# Nanobody variants against a GFA family protein from Sphingomonas

The surface covered by this nanobody on its target, a GFA family protein from Sphingomonas, consists of a helix and a neighbouring patch of largely hydrophobic loops. The helix presents charged side chains alongside alanines and a leucine, offering both polar partners and nonpolar surface.

Target sequence: MQGGCNCRHVRYRLTAEPIVVNCCHCRMCQRSSGSAFALNVMIEAEHVEMAGEGAPELFEPESTDSAAQGSARCPRCATVLWGYHRAFGLDFCFVRAGTLDFSREVQPSAHFFTVTKHPWIALPGDVPAFEGLPEPHEPPPWGEAGQRRIDAVLARRAGDLPDAASEAKGRGSALSQRQVSIP

Starting nanobody: EVQLLESGGGEVQPGGSLRLSCAASGFTFSKYNMSWYRQAPGKQREWVSTILTSGDTDYAESVKGRFTISRDNAKNTLYLQMSSLRAEDTAVYYCARFKLVLFKISFGVDFVWGQGTLVTVKP

Modelled complex:
């Protein structure tokens, strides 16, 4: 799958199938997309390759607390190409499906945060929908194969974390504070 | 209280074998992915191997074919069988558990480390 920004300065290629395609109806995604939702293609960052000479620029919000998300944007036209989520760090991209060349062929495999879904949107009955995120004991919408891909990356990258964070007894995230690098 | 206790480290000659164990307590062992990491003096901690709750295994390229990870959920124990050991395998070996967890409105990673066991491969 190939895609890019509005001005074509940044071009990219996805070299694997999506882990999950999620339609997020949360207020943050509504504001950041300027739409009723954001349609995200989750994939490992190593499977997002530049297909041209341009590269995106990382934009981090002025507030850098643990709740903030970063995004990769075209430095010329400001098109948002993908976002990052703190739980996954820079090892996963949430690609804006609308930036794919054949975006019409991309369909949601899950709906998140339907509690703030705009009322005029009708959800397909055959796609899992969650008022927030899935409950801890529910099967994840990315399935067992998607879970294995997520866990493999999380395991391999855990060694890069600061030692102080890694010694927390029984509590805490190990992957929240990496140096930003855009492929 | 979550505890991970590594054992089985020691000195060994090049080409030799060791079996590391990691005894787990204070959590439901079968619900967590398990990994081994190692840290040589003056180096960053590096990933060695992972065994998922599914039983699927993965290995760093430097140890593939020489190390075998396994788990016994009935005994709450993680293992690392090391063979064809080399000088560059000298390190403190750590086990760890991890799981992607869903919080109400976010994701997180539940990650806990053991205390480590020293493996020394003689020159």

Numbering runs sequentially along each chain and follows no antibody scheme. Initially, binder Asn33 hydrogen-bonds to target Asp151, while binder Asp56 and Asp58 form salt bridges with target Arg148 and Arg156. The nanobody's framework residues Tyr37 and Trp47 lie against the same helix, and its third binding loop, CDR3, reaches target Phe88, Leu133, Pro134 and Trp142.

All structures and outcomes here come from computed predictions, and no affinity is measured. The variants form a ranked series in which each mutant is made from, and compared with, the best design so far, called the template. Every mutation is in the binder.

## Serine 54 to glutamine and valine 109 to glutamine

Ser54 in CDR2 only grazes target Arg148, while Val109 in CDR3 rests against target Leu154. Changing both to glutamine is predicted to diminish binding. No reliable pose emerges, so the cause is uncertain, although a polar amide may suit the leucine less well than valine does.

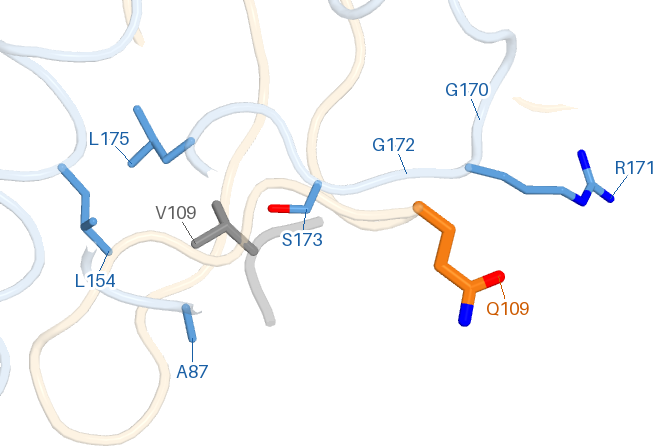
Valine 109 to glutamine, overlaid on the template pose near target Ala87 and Leu154, with the old side chain gray, the new orange and target residues blue. Each close-up shows one of several predicted models, with close polar atoms joined by dashes; some don't hold up in repeat predictions, and the text doesn't count them.

## Isoleucine 105 to threonine and phenylalanine 107 to isoleucine

In CDR3, Ile105 brushes target Phe113 and Leu133, and Phe107 lies against target His85, Phe88, Leu133 and Trp142. This mutant is a better predicted binder and becomes the template. Thr105 remains peripheral, while Ile107 settles on target Ala87 and Phe88. A smaller hydrophobic side chain may fit this patch more easily, but neither mutation is tested alone.

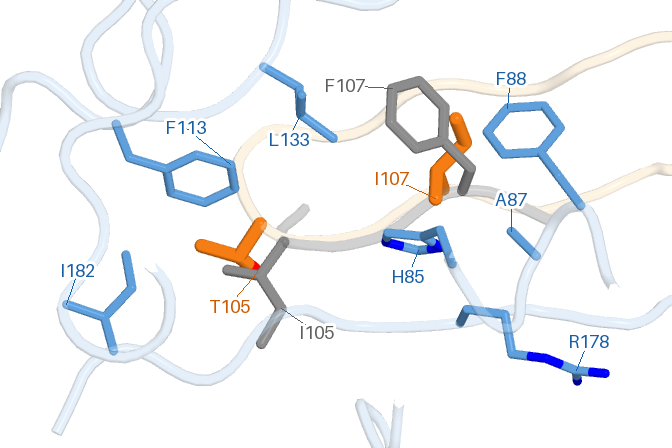
Phenylalanine 107 to isoleucine and isoleucine 105 to threonine, with target Ala87, Phe88, Phe113 and Leu133.

## Leucine 52 to phenylalanine

Leu52 in CDR2 contacts target Arg148. Phenylalanine here is predicted to boost binding and is carried forward. The pose shifts, and the ring spans target Arg148, Asp151 and Ala152. Its broad face probably covers the helix more fully, with the small alanine leaving room for it.

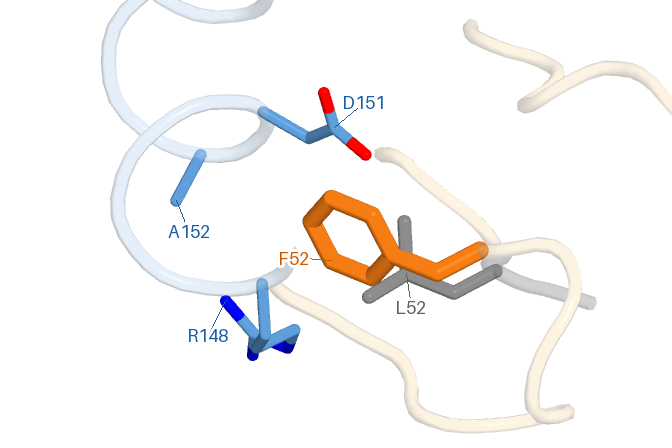
Leucine 52 to phenylalanine beside target Arg148, Asp151 and Ala152.

## Asparagine 33 to alanine and isoleucine 107 to glutamine

Asn33 in CDR1 hydrogen-bonds to target Asp151, and Ile107 now sits among target His85, Ala87, Phe88, Leu133 and Ile182. The double mutant is a far poorer predicted binder. Ala33 cannot make the hydrogen bond, Gln107 lies against target Arg178, and several other CDR3 contacts vanish as the pose shifts. Either the lost bond or the lost hydrophobic packing could be responsible.

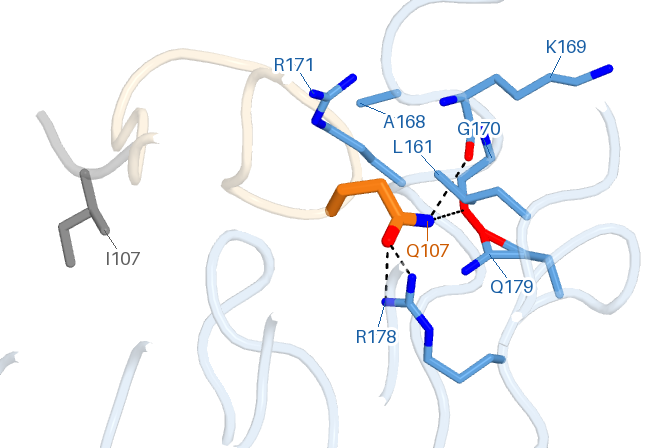
Isoleucine 107 to glutamine near target Arg178 and Gln179, with the template overlaid on the mutant's pose.

## Asparagine 33 to serine and threonine 105 to glycine

Asn33 bonds to target Asp151, while Thr105 leans on target Phe113. Shortening both is predicted to diminish binding greatly. Ser33 keeps the hydrogen bond, but the pose moves, Gly105 scarcely reaches Phe113, and binder Lys104 loses its backbone bond to target Leu133. The shorter serine may alter the approach to the helix, or glycine may loosen CDR3.

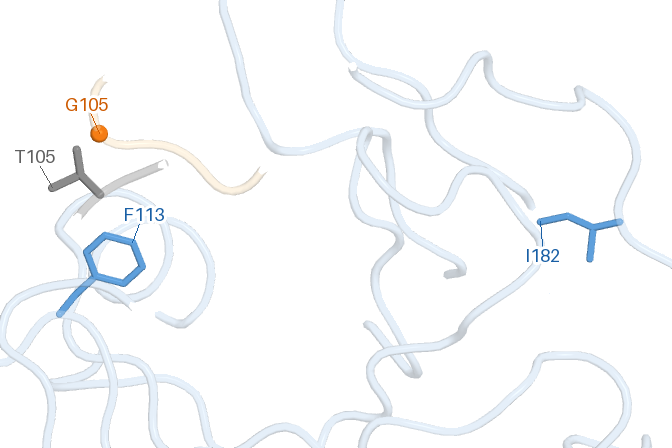
Threonine 105 to glycine, with target Phe113 and Ile182.

## Phenylalanine 103 to asparagine and lysine 104 to glycine

Within CDR3, Phe103 rests on target Pro136, and Lys104 forms a backbone hydrogen bond with target Leu133. Together the mutations are predicted to boost binding, and both enter the template. In a shifted pose, Asn103 makes only light contact, while Gly104 bonds to the backbones of target Leu133 and Pro134. Glycine's flexibility may let the two backbones pair more closely, although its contribution is not isolated.

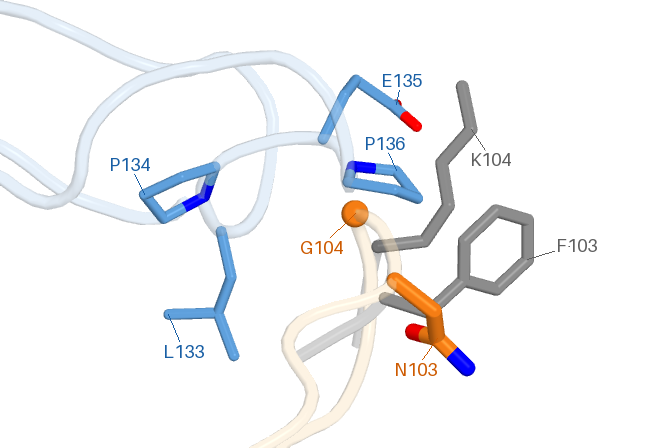
Lysine 104 to glycine and phenylalanine 103 to asparagine, along target Leu133 to Pro136.

## Aspartate 110 to glutamate

Asp110 in CDR3 has no stable partner on the target. Lengthening it by one methylene gives a poorer predicted binder. Glu110 reaches target Leu175 and other contacts appear, while binder Tyr37 and Phe98 lose target Gly159 and Leu154, respectively. The new contacts may be worth less than the helix packing they replace.

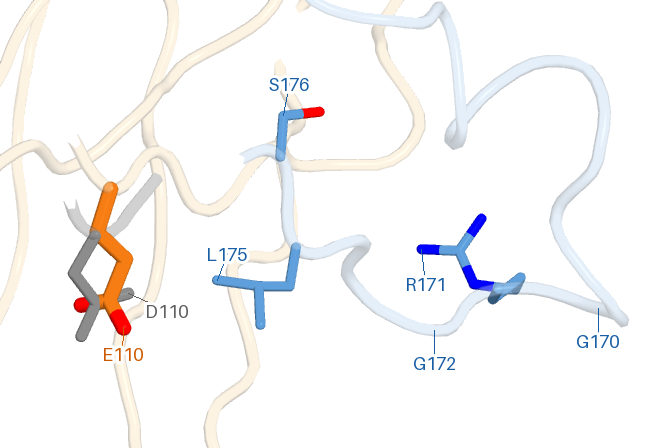
Aspartate 110 to glutamate near target Arg171, Leu175 and Ser176.

## Arginine 97 to leucine

Arg97, at the base of CDR3, makes no persistent target contact. Leucine in its place is predicted to diminish binding. It too stays clear of the target, and only the contact between binder Tyr37 and target Gly159 disappears. The contacts do little to explain this result.

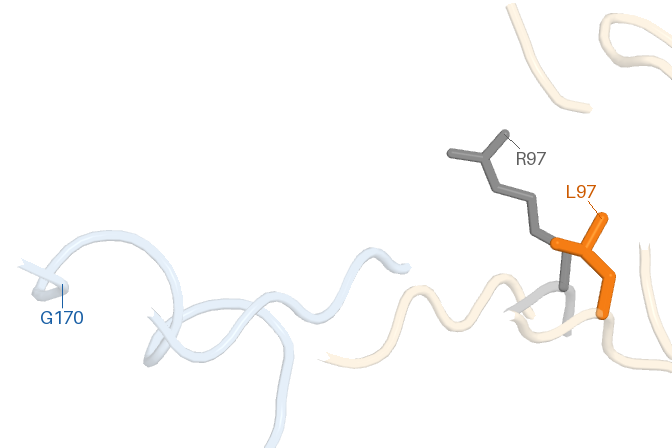
Arginine 97 to leucine, with target Gly170.

## Aspartate 56 to tyrosine and aspartate 110 to asparagine

Asp56 in CDR2 forms a salt bridge with target Arg148, whereas Asp110 lacks a regular partner. Removing both charges yields a much poorer predicted binder, which cannot be placed confidently on the target. Loss of the salt bridge is a plausible cause, but position 110 is also sensitive to change.

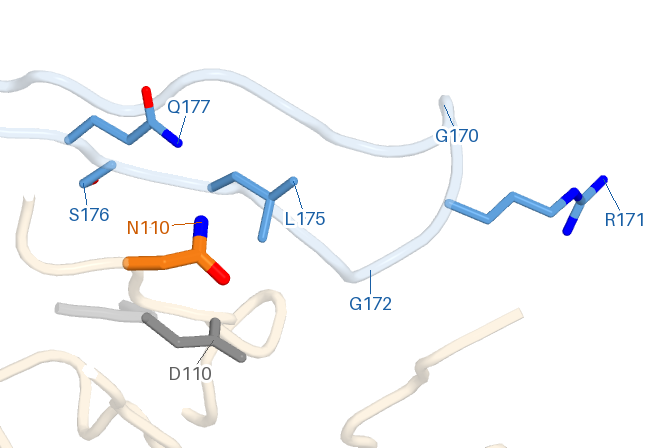
Aspartate 110 to asparagine near target Arg171, Leu175 and Gln177.

## Leucine 100 to arginine and isoleucine 107 to tyrosine

Leu100 in CDR3 nestles among target Phe88, Trp142 and Leu154, and Ile107 touches target His85 and Phe88. These mutations are predicted to diminish binding sharply. Arg100 exchanges its hydrophobic contacts for a hydrogen bond to target Gln147. Tyr107 packs widely across the loops and bonds to the backbone of target Pro134. A charge at a nonpolar site may be costly, and the larger ring may displace binder Leu102, which loses target Pro134 and Trp142.

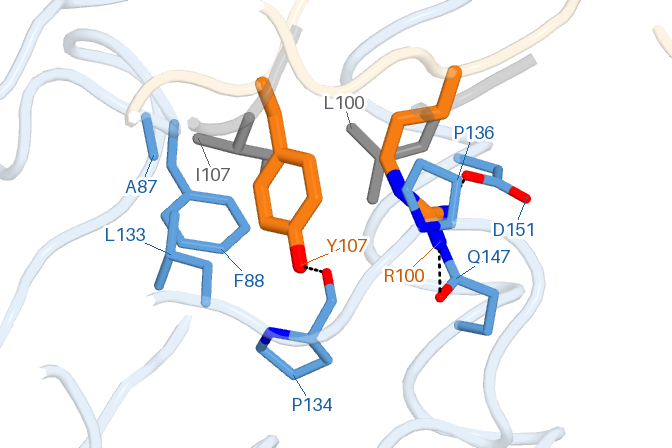
Isoleucine 107 to tyrosine and leucine 100 to arginine, with target Phe88, Pro134 and Gln147.

## Glycine 104 to glutamate and isoleucine 107 to phenylalanine

Gly104 pairs with the backbones of target Leu133 and Pro134, while Ile107 meets target His85 and Phe88. The mutant is a poorer predicted binder. Glu104 keeps only the Leu133 bond and approaches target Glu135, which probably repels it. Phe107 makes broader contacts than isoleucine, but its own effect cannot be separated.

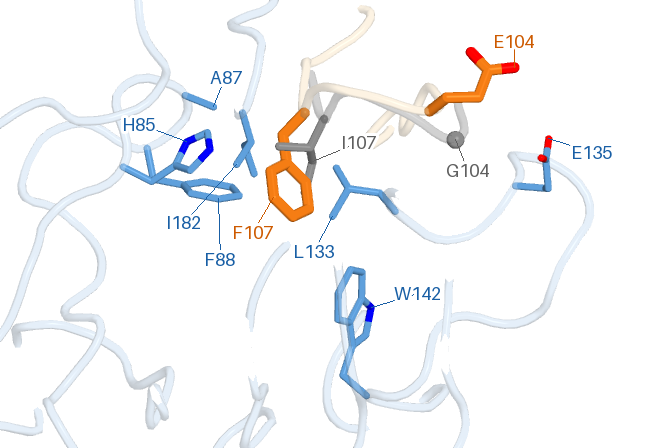
Isoleucine 107 to phenylalanine and glycine 104 to glutamate, with target Phe88, Leu133, Glu135 and Trp142.

## Asparagine 103 to tryptophan and phenylalanine 111 to methionine

Asn103 skims target Pro134 to Pro136, and Phe111, also in CDR3, covers target Ala158. Replacing both gives a far poorer predicted binder. Met111 retains the alanine contact, but Trp103 lies against target Leu175. Binder Gly104 loses its bond to target Pro134 and binder Leu100 leaves target Trp142, suggesting that the bulky indole may draw CDR3 out of position.

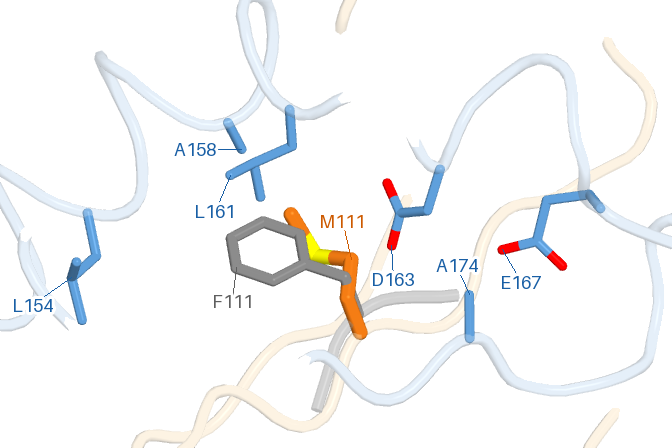
Phenylalanine 111 to methionine beside target Leu154, Ala158 and Leu161.

## Threonine 50 to tyrosine and glycine 108 to serine

Thr50 in CDR2 sits against target Ala155, while Gly108 in CDR3 has no lasting target contact. The pair of mutations is predicted to diminish binding substantially. The pose shifts, with Tyr50 on target Ala152 and Ser108 on target Gln179. Tyrosine may be too large for the close approach to the helix, although losing glycine could also strain CDR3.

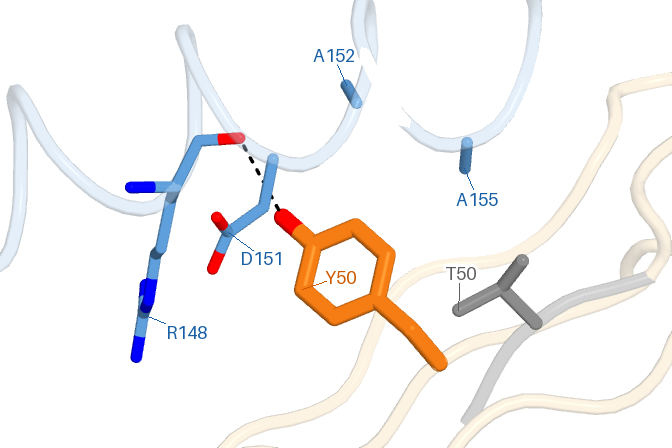
Threonine 50 to tyrosine, with target Arg148, Asp151, Ala152 and Ala155.

## Leucine 100 to asparagine and leucine 102 to isoleucine

Leu100 contacts target Phe88, Trp142 and Leu154, and nearby Leu102 contacts target Leu133, Pro134 and Trp142. This combination makes a poorer predicted binder. Ile102 keeps the same partners, whereas Asn100 retains Leu154 but trades both aromatic contacts for a hydrogen bond to target Gln147. As with arginine, that bond seems an inadequate substitute for hydrophobic packing.

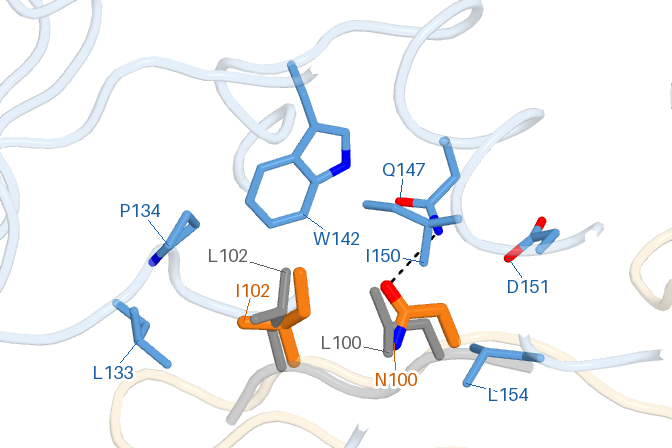
Leucine 102 to isoleucine and leucine 100 to asparagine, with target Pro134, Trp142, Gln147 and Leu154.

## Asparagine 33 to glycine and valine 109 to leucine

Asn33 and Val109 both engage the helix, at target Asp151 and Leu154 respectively. Mutating them is predicted to diminish binding severely, and the model offers no dependable pose. Glycine has no side chain to bond with the aspartate and leucine may crowd the helix, so either could contribute.

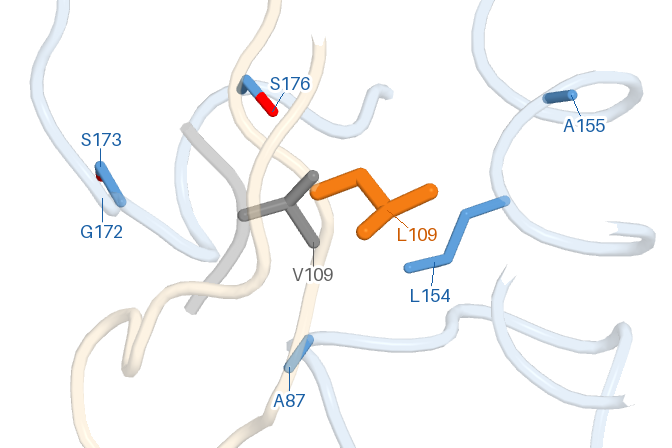
Valine 109 to leucine, overlaid on the template pose near target Ala87, Leu154 and Ala155.

## Asparagine 33 to lysine

Here Asn33, the hydrogen-bond partner of target Asp151, changes alone. The lysine mutant is a far poorer predicted binder, and its placement is uncertain. Although lysine complements the aspartate's charge, it is probably too long for a site that accommodates a compact amide.

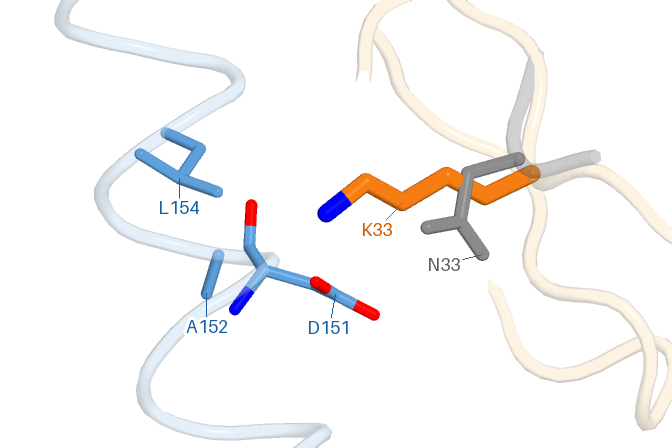
Asparagine 33 to lysine, overlaid on the template pose near target Asp151, Ala152 and Leu154.

## Asparagine 103 to serine

Asn103 lightly touches target Pro134, Glu135 and Pro136. Serine leaves predicted binding essentially unchanged, so the template keeps asparagine. Ser103 makes the same glancing contacts, suggesting that either small polar residue suits this edge of the interface.

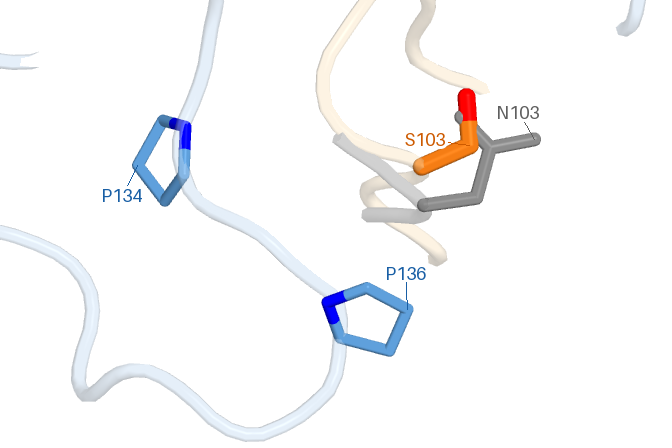
Asparagine 103 to serine beside target Pro134 and Pro136.

## The resulting design and its interface

The best design of the series combines leucine 52 to phenylalanine, phenylalanine 103 to asparagine, lysine 104 to glycine, isoleucine 105 to threonine and phenylalanine 107 to isoleucine. It is a far better predicted binder than the starting nanobody, and its interface is modelled with confidence.

Final nanobody: EVQLLESGGGEVQPGGSLRLSCAASGFTFSKYNMSWYRQAPGKQREWVSTIFTSGDTDYAESVKGRFTISRDNAKNTLYLQMSSLRAEDTAVYYCARFKLVLNGTSIGVDFVWGQGTLVTVKP

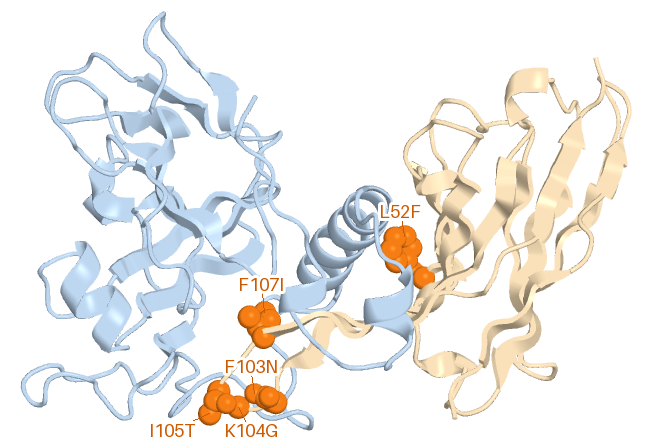
The whole final complex, with the target pale blue, the binder pale orange and side chains that differ from the start as orange spheres.

Along the target helix, the predictions favor asparagine at binder position 33 for target Asp151, aspartate at 56 for target Arg148, and an aromatic ring at 52 over target Asp151 and Ala152. Compact Thr50 and Val109 on the binder, supported by its Tyr37, Trp47, Phe98, Phe111 and Trp113, cover the nonpolar face formed by target Leu154, Ala155 and Ala158.

On the adjoining patch, they favor aliphatic side chains at binder positions 100, 102 and 107, against target Phe88, Leu133, Pro134 and Trp142. Glycine at binder position 104 pairs with the target backbone, and a small polar residue suits 103. Many of these preferences rest on paired mutations and remain tentative.

The predictions disfavor polar or charged replacements at binder positions 100 and 107, large rings at 50 and 103, and a negative charge beside target Glu135. They also advise caution at binder Arg97 and Asp110, which matter despite lacking steady target contacts. Above all, they favor preserving the fit to the helix and loops over adding contacts further along the target chain.